# Substitutions in a minibinder against a PTS EIIB domain

The target was the PTS EIIB type-1 domain-containing protein from Mycoplasmopsis agassizii.

Target sequence: MNKFTKILARILNFLTFGKLRKKALETNTYQLDVNVKTSFEYQELLDNLGGKDNLINAEASLSKIKFYLKDKKLVNLEQIKKYPDVTGTLESSNAVTIIIGNAARVITQKINEELNNGNN

Starting minibinder: SEAELYFILLDILYDLVEKGKEEIAFEMFYDYISFVDGEDYDYESAYEFFKASIKEYKKILKQLQ

The predicted pose of the binder on its target:
């Protein structure tokens, strides 16, 4: 039943917290950004997110980026989903999360630098 | 950090999926992202994102080998 599975999942998540921390320490030595290539241009991605002015910030985790947005309606998810590198998307009330591959950290760094600096 | 916890969560969930326990793996994934994001995600959308996340994690493991 969905209720039982949900309760079990919450218990398992709680019990595994120590394992999650220990495993994170073991994996801290891996680098995922060595060969960063994409099938899309950075500026094209930015335009499909509604432009620089629509972005509040971005956060990368592994191969995904969560883009915090001023107006989600400006995002062209149809075009973003067509990028071969993009394998998943998830919408929330104030953000769009995109699985975008090994370039996630580099793209996120570039976005946040541009948002903080305006012009480099 | 959240990025490190997410990586470790995916490793645990991937192991569960490989053992044929996808239902509990998905519910663990759903509970995590709902909590971290403060969102009540659509189940179908979250499930598709879960499948894509596991597939991407498998690809990352292959690159590290």

Every structure and every change in binding described here was computed, not measured.

## The third helix and its neighbors

In the first trial, S45K and E56D left the binder's predicted hold on the target tighter. Both sat in helix 3, where position 45 only grazed the target's Leu90 before and after. The shorter Asp56 kept its predecessor's hydrogen bond to the target's Ser63 and its packing against Ile99. Neither substitution could be credited alone, and the pair became the working design.

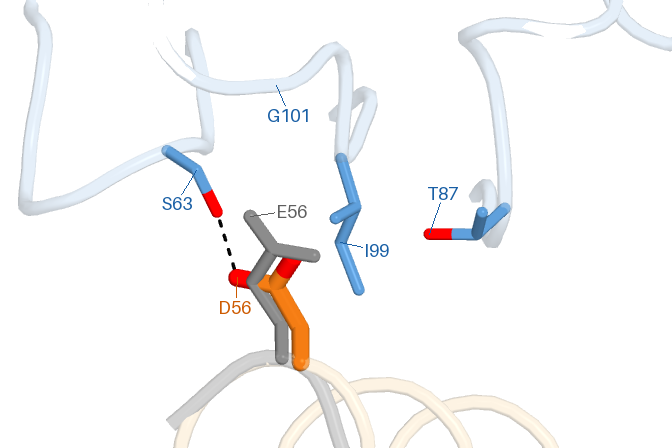
E56D near the target's Ser63 and Ile99, with the old side chain gray, the new one orange and target residues blue. Throughout, dashed lines are the polar contacts of just the one model drawn; some don't hold up in repeat predictions, and the text doesn't count them.

With E4I and Y57F added, the modelled hold was stronger. Position 4, in helix 1, still just brushed the target's Ala24, while position 57, in helix 3, lost its faint contact with the target's Leu62. The binder shifted, but the contacts offered no clear explanation. Both substitutions were carried forward.

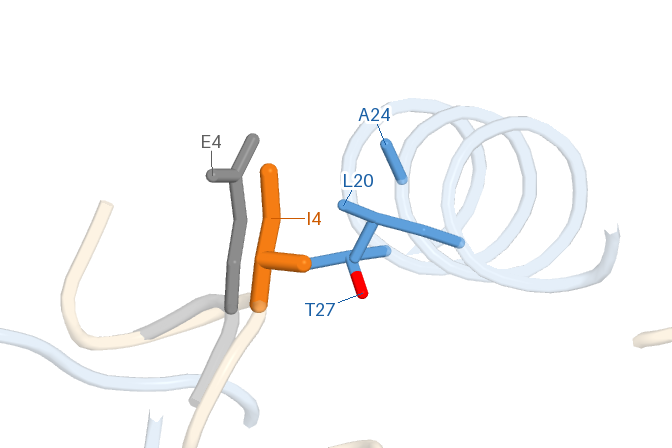
E4I near the target's Leu20, Ala24 and Thr27, with the old binder laid onto the new pose.

Next came I33V with F49A, predicted to bind far worse, and no reliable complex emerged. Ile33, in helix 2, had hardly reached the target, but Phe49, in helix 3, had covered its strand residues Gly88, Thr89, Leu90, Thr97 and Ile99. Alanine probably left that largely nonpolar patch bare.

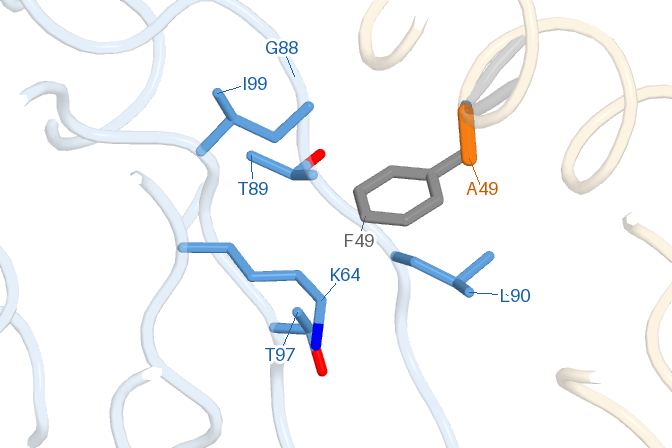
F49A laid onto the earlier pose, by the target's Gly88, Leu90 and Ile99.

The D37V and F49Y variant was expected to bind much less avidly than the working design, again without a dependable pose. Valine could not make the salt bridge that Asp37, in helix 2, had formed with the target's Lys66. Tyrosine kept the ring at 49 but added a hydroxyl, and this trial could not separate the two effects.

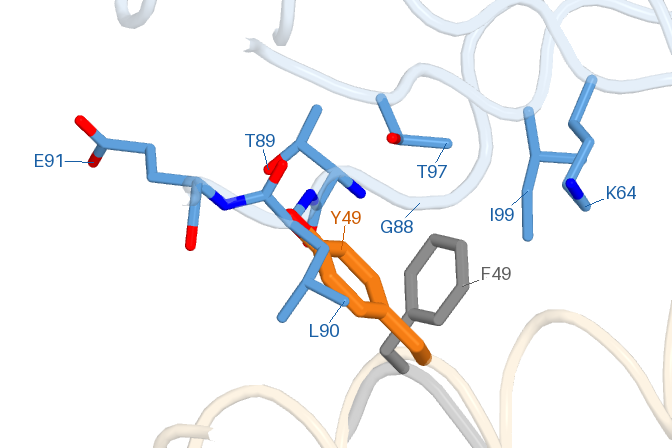
F49Y laid onto the earlier pose, by the target's Lys64, Leu90 and Ile99.

## The second helix and the following loop

With F35M and Y41W, predicted affinity fell sharply, and the binder could not be placed with confidence. Phe35, in helix 2, had rested on the target's Phe4, and Tyr41, in the loop, against its Leu90 and Ser92. Tryptophan may have been too bulky there.

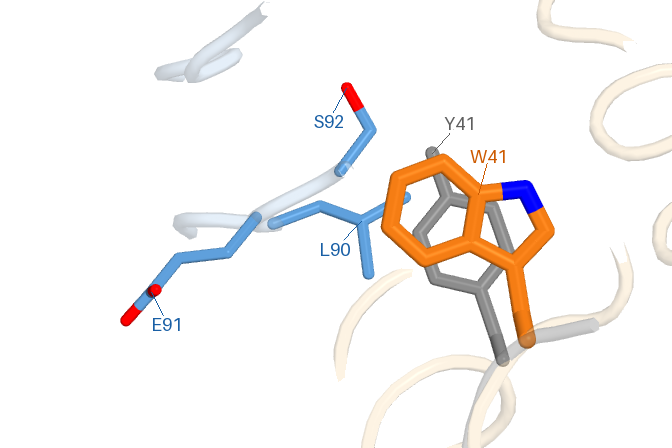
Y41W beside the target's Leu90, Glu91 and Ser92.

In simulations, F35H with Y41L bound far less favorably. His35 lost the target's Phe4, while Leu41 still met its Leu90 and Ser92. The binder moved, gaining backbone hydrogen bonds to the target's Lys66 and Ser92, but its Glu39 lost its hydrogen bonds to the target's Ser93. Perhaps the loop needed Tyr41 to sit properly.

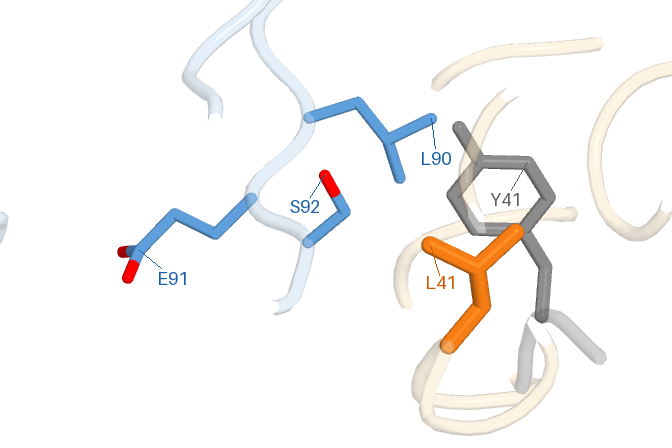
Y41L beside the target's Leu90, Glu91 and Ser92.

## Along the first and third helices

S53A and L64H, both in helix 3, loosened the predicted hold. Position 53 remained at the fringe of the target's Ile99. Leu64 had lain against the target's Glu26 and Thr29, whereas histidine, in a shifted pose, only skimmed Tyr30 and Val34. That lost packing may have mattered.

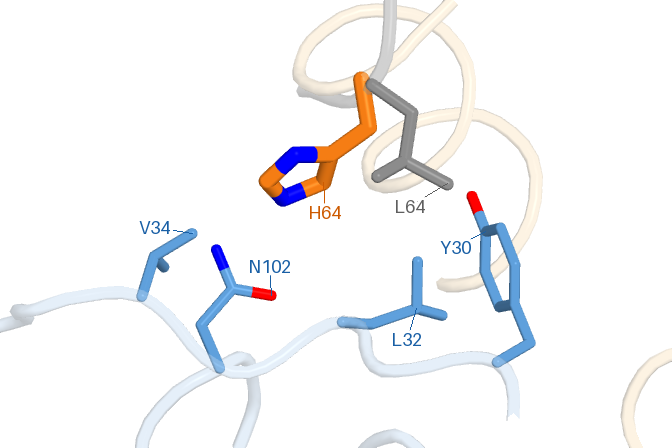
L64H near the target's Tyr30 and Val34, with the old binder laid onto the new pose.

In the E2D and Y6F variant, the computed hold was much weaker. Both were conservative changes in helix 1: position 2 still grazed the target's Ser61, and the ring at 6 still lay on its Leu62 and Lys64. Tyrosine's hydroxyl might have suited the nearby lysine, but the contacts did not explain the drop.

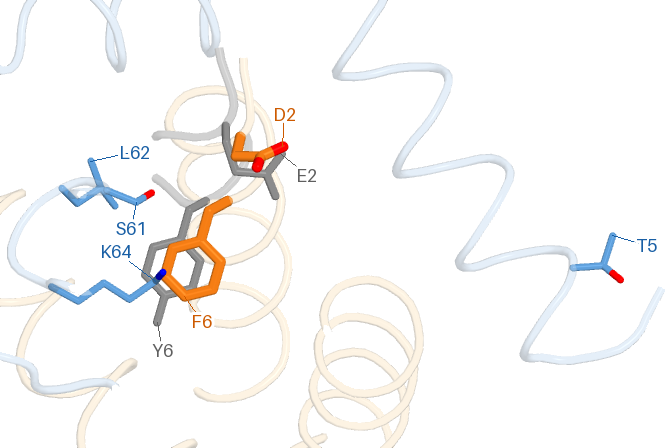
Y6F and E2D near the target's Ser61, Leu62 and Lys64.

Then there was L9K with F49Y, which was predicted to bind far worse. Leu9, in helix 1, had no lasting target contact, and lysine hydrogen-bonded to the target's Asn13. Tyr49 bonded to the target's Lys64 and kept most of its packing, though not with Gly88. However, the binder shifted, bringing its Glu2 near the target's like-charged Glu59. Losing Leu9 may have unsettled the binder's own helix packing.

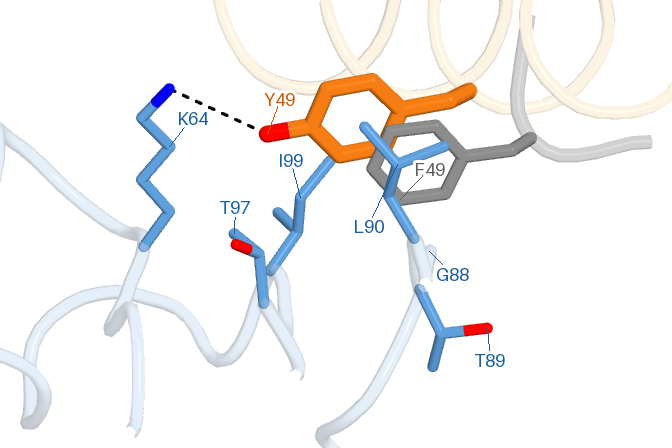
F49Y among the target's Lys64, Thr89, Leu90 and Ile99.

The F35M and V36N variant, altered in helix 2, was expected to bind about as well as the working design, and was not kept. The pose changed, Met35 lost the target's Phe4, and position 36 had no stable contact either way. The Phe4 contact thus looked dispensable, which pointed to position 41 in the earlier paired losses.

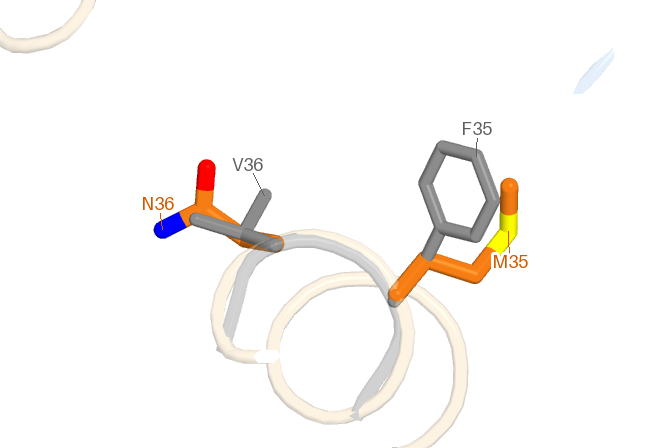
F35M and V36N, with the old binder laid onto the new pose and no target residue close enough to draw.

With L9W and A52N, predicted affinity decreased steeply. Trp9 gained a hydrogen bond to the target's Asn13. In helix 3, Ala52 had only skirted the target's Thr87, Gly88 and Ile99, while asparagine pressed on the first two and bonded to the Thr87 backbone. Both side chains were larger, and fitting them may have forced the accompanying shift in pose.

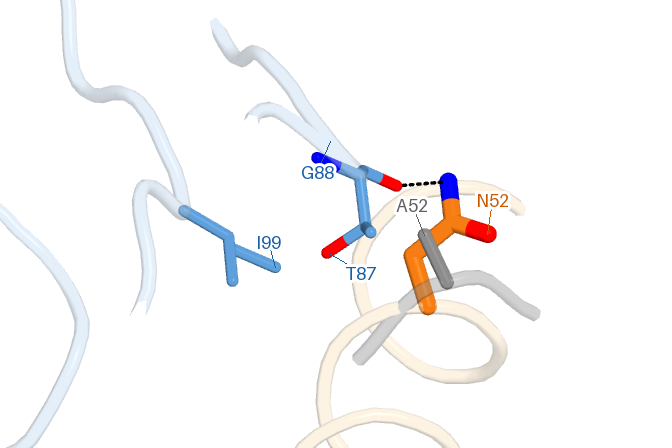
A52N beside the target's Thr87, Gly88 and Ile99.

In simulations, F49H with L64E bound far less favorably and gave no trustworthy pose. Histidine offered a smaller, more polar ring to the patch around the target's Leu90 and Ile99. Glutamate put a negative charge where Leu64 had touched the target's Glu26. Either could have been responsible.

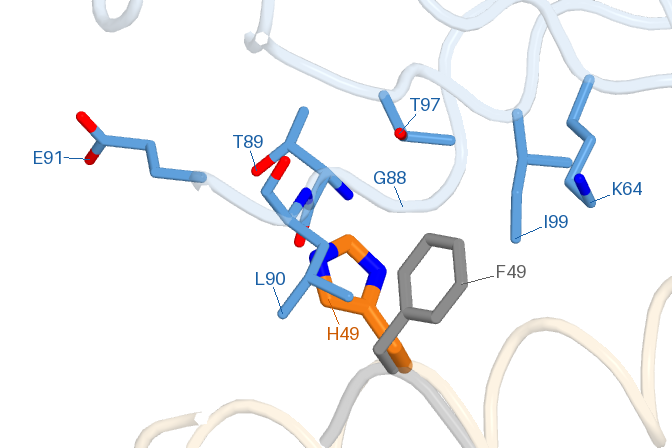
F49H laid onto the earlier pose, by the target's Leu90, Thr97 and Ile99.

F49Y with Q63N left the predicted hold about as it was, and the working design stayed. Tyr49 again kept its packing except with the target's Gly88. Near the end of helix 3, Gln63 had merely brushed the target's Tyr30, whereas asparagine packed against it and hydrogen-bonded to it. Either tyrosine was tolerated at 49, implicating D37V and L9K earlier, or Asn63 offset its cost.

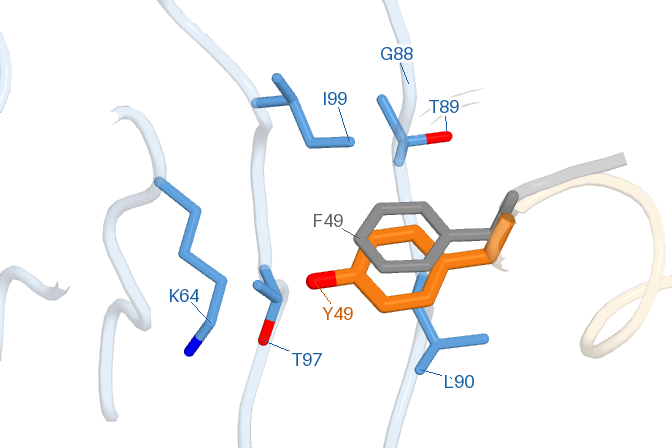
F49Y among the target's Thr89, Leu90, Thr97 and Ile99.

## Contacts around the first helix

In the L5N and D11P variant, the modelled hold was much weaker. Position 5 had no persistent contact before or after. Proline removed Asp11's salt bridge to the target's Lys23 and, lacking a backbone amide hydrogen, probably distorted helix 1. The binder moved, and its Tyr6 came off the target's Leu62.

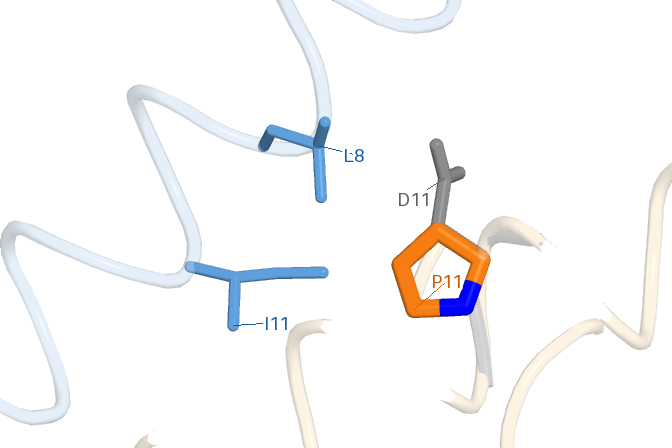
D11P near the target's Leu8 and Ile11, with the old binder laid onto the new pose.

As for A3E with E27Q, that variant was predicted to bind better. Ala3 had only lightly touched the target. Glutamate packed against the target's Ser61 and Leu62, hydrogen-bonded to the Leu62 backbone and formed a salt bridge with Arg105. In the adjusted pose, the binder's Phe7 also reached the target's Phe14. Position 27, in helix 2, stayed out of steady contact, so Glu3 was the likelier contributor. The working design took on both substitutions.

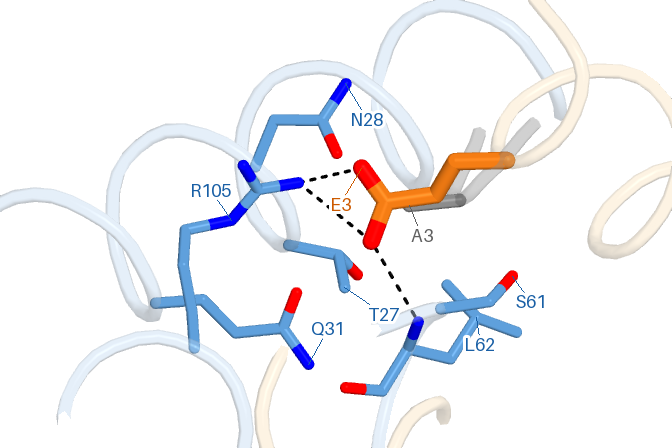
A3E beside the target's Ser61, Leu62 and Arg105.

The E3A and I4E variant, which restored two starting residues, was predicted to bind less avidly than the working design. Ala3 kept only its packing on the target's Ser61, and position 4 traded a glancing contact with the target's Leu15 for one with Arg21. The binder shifted, and its Phe7 left the target's Phe14. This supported a role for Glu3 without isolating it.

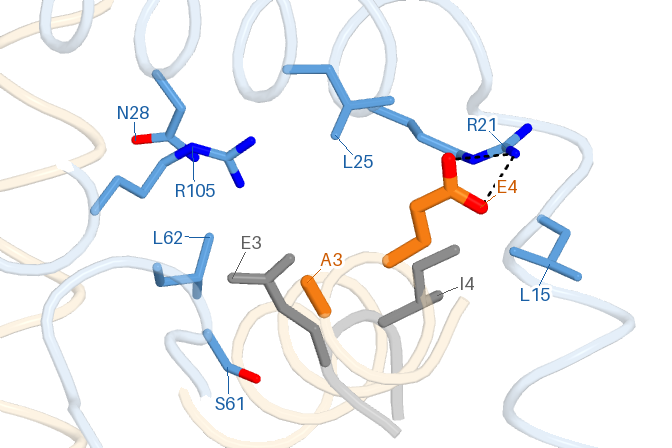
E3A and I4E near the target's Arg21, Ser61, Leu62 and Arg105.

With F7K and I8M, predicted affinity decreased. Lys7 still touched the target's Leu62, but gave up Phe14 and brought a positive charge near Arg105, a likely source of repulsion. Met8 just reached the target's Leu15, where Ile8 had made no lasting contact.

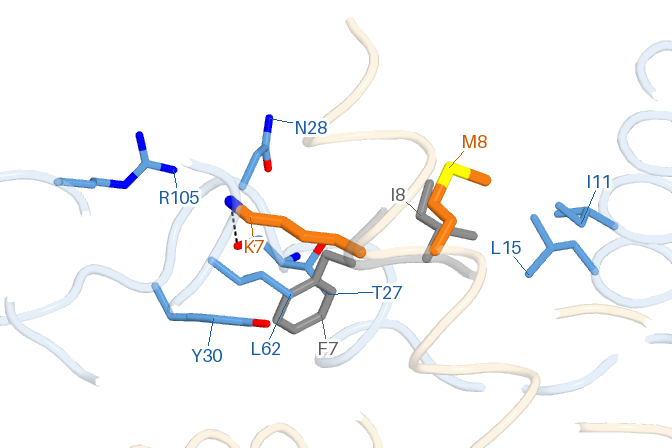
F7K and I8M near the target's Leu15, Leu62 and Arg105, with the old binder laid onto the new pose.

In simulations, I8R with D37E bound far less favorably, and the pose was uncertain. Arginine put a long, charged side chain near the target's nonpolar Phe14 and Leu20. Glutamate kept Asp37's charge, but its extra length may have spoiled the salt bridge with the target's Lys66.

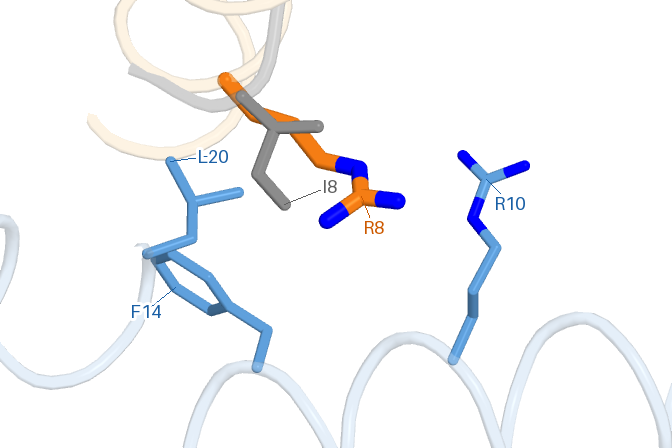
I8R laid onto the earlier pose, near the target's Arg10, Phe14 and Leu20.

F7D and E39K left the predicted hold far looser. Asp7 lost the target's Phe14 and, as the binder shifted, took over the bonds to the target's Leu62 backbone and Arg105. The binder's Glu3 lost these and ended up near the target's Glu59. In the loop, Lys39 gave up the target's Ser92 and Ser93 for a hydrogen bond to its Glu91 backbone. The new bonds apparently did not make up for those losses.

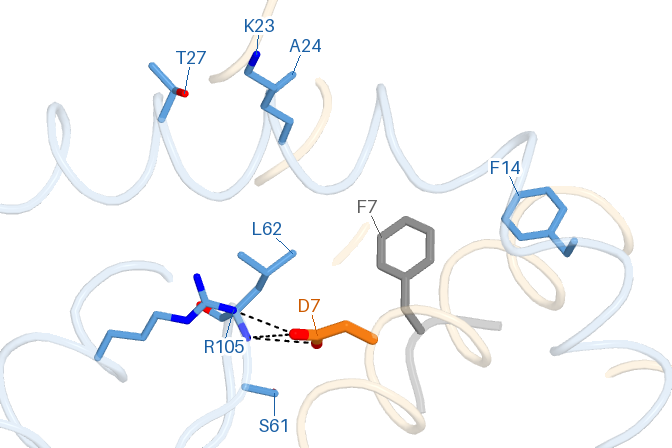
F7D among the target's Phe14, Ser61, Leu62 and Arg105.

## The interface as a whole

The best design carried A3E, E4I, E27Q, S45K, E56D and Y57F. It was predicted to bind far better than the start, with a confidently modelled interface.

Final sequence: SEEILYFILLDILYDLVEKGKEEIAFQMFYDYISFVDGEDYDYEKAYEFFKASIKDFKKILKQLQ

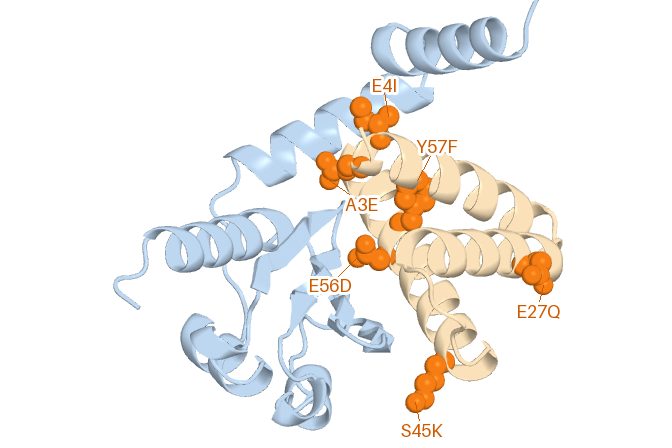
The final complex, with the target pale blue, the binder pale orange and side chains that differ from the start as orange spheres.

So what did this target want? Because substitutions came in pairs, each preference is an inference. The predictions favored a large aromatic ring at binder position 49, over the target's Leu90 and Ile99: phenylalanine, or possibly tyrosine. They favored the binder's Tyr6, Phe7 and Ile60 around the target's Leu62, with Phe7 also reaching Phe14, and the binder's Tyr41 against the target's Leu90 and Ser92.

Around that packing, they favored acidic binder residues: Glu3 for the target's Arg105 and Leu62 backbone, Asp37 for its Lys66, Glu39 for its Ser93, and Asp56 for its Ser63.

They disfavored variants with a small or polar replacement such as alanine or histidine at 49, either charge at 7, tryptophan or leucine at 41, a proline within helix 1, or replacements for Leu9 or Leu64. An extra hydrogen bond often came with weaker predicted binding when the binder shifted to make it.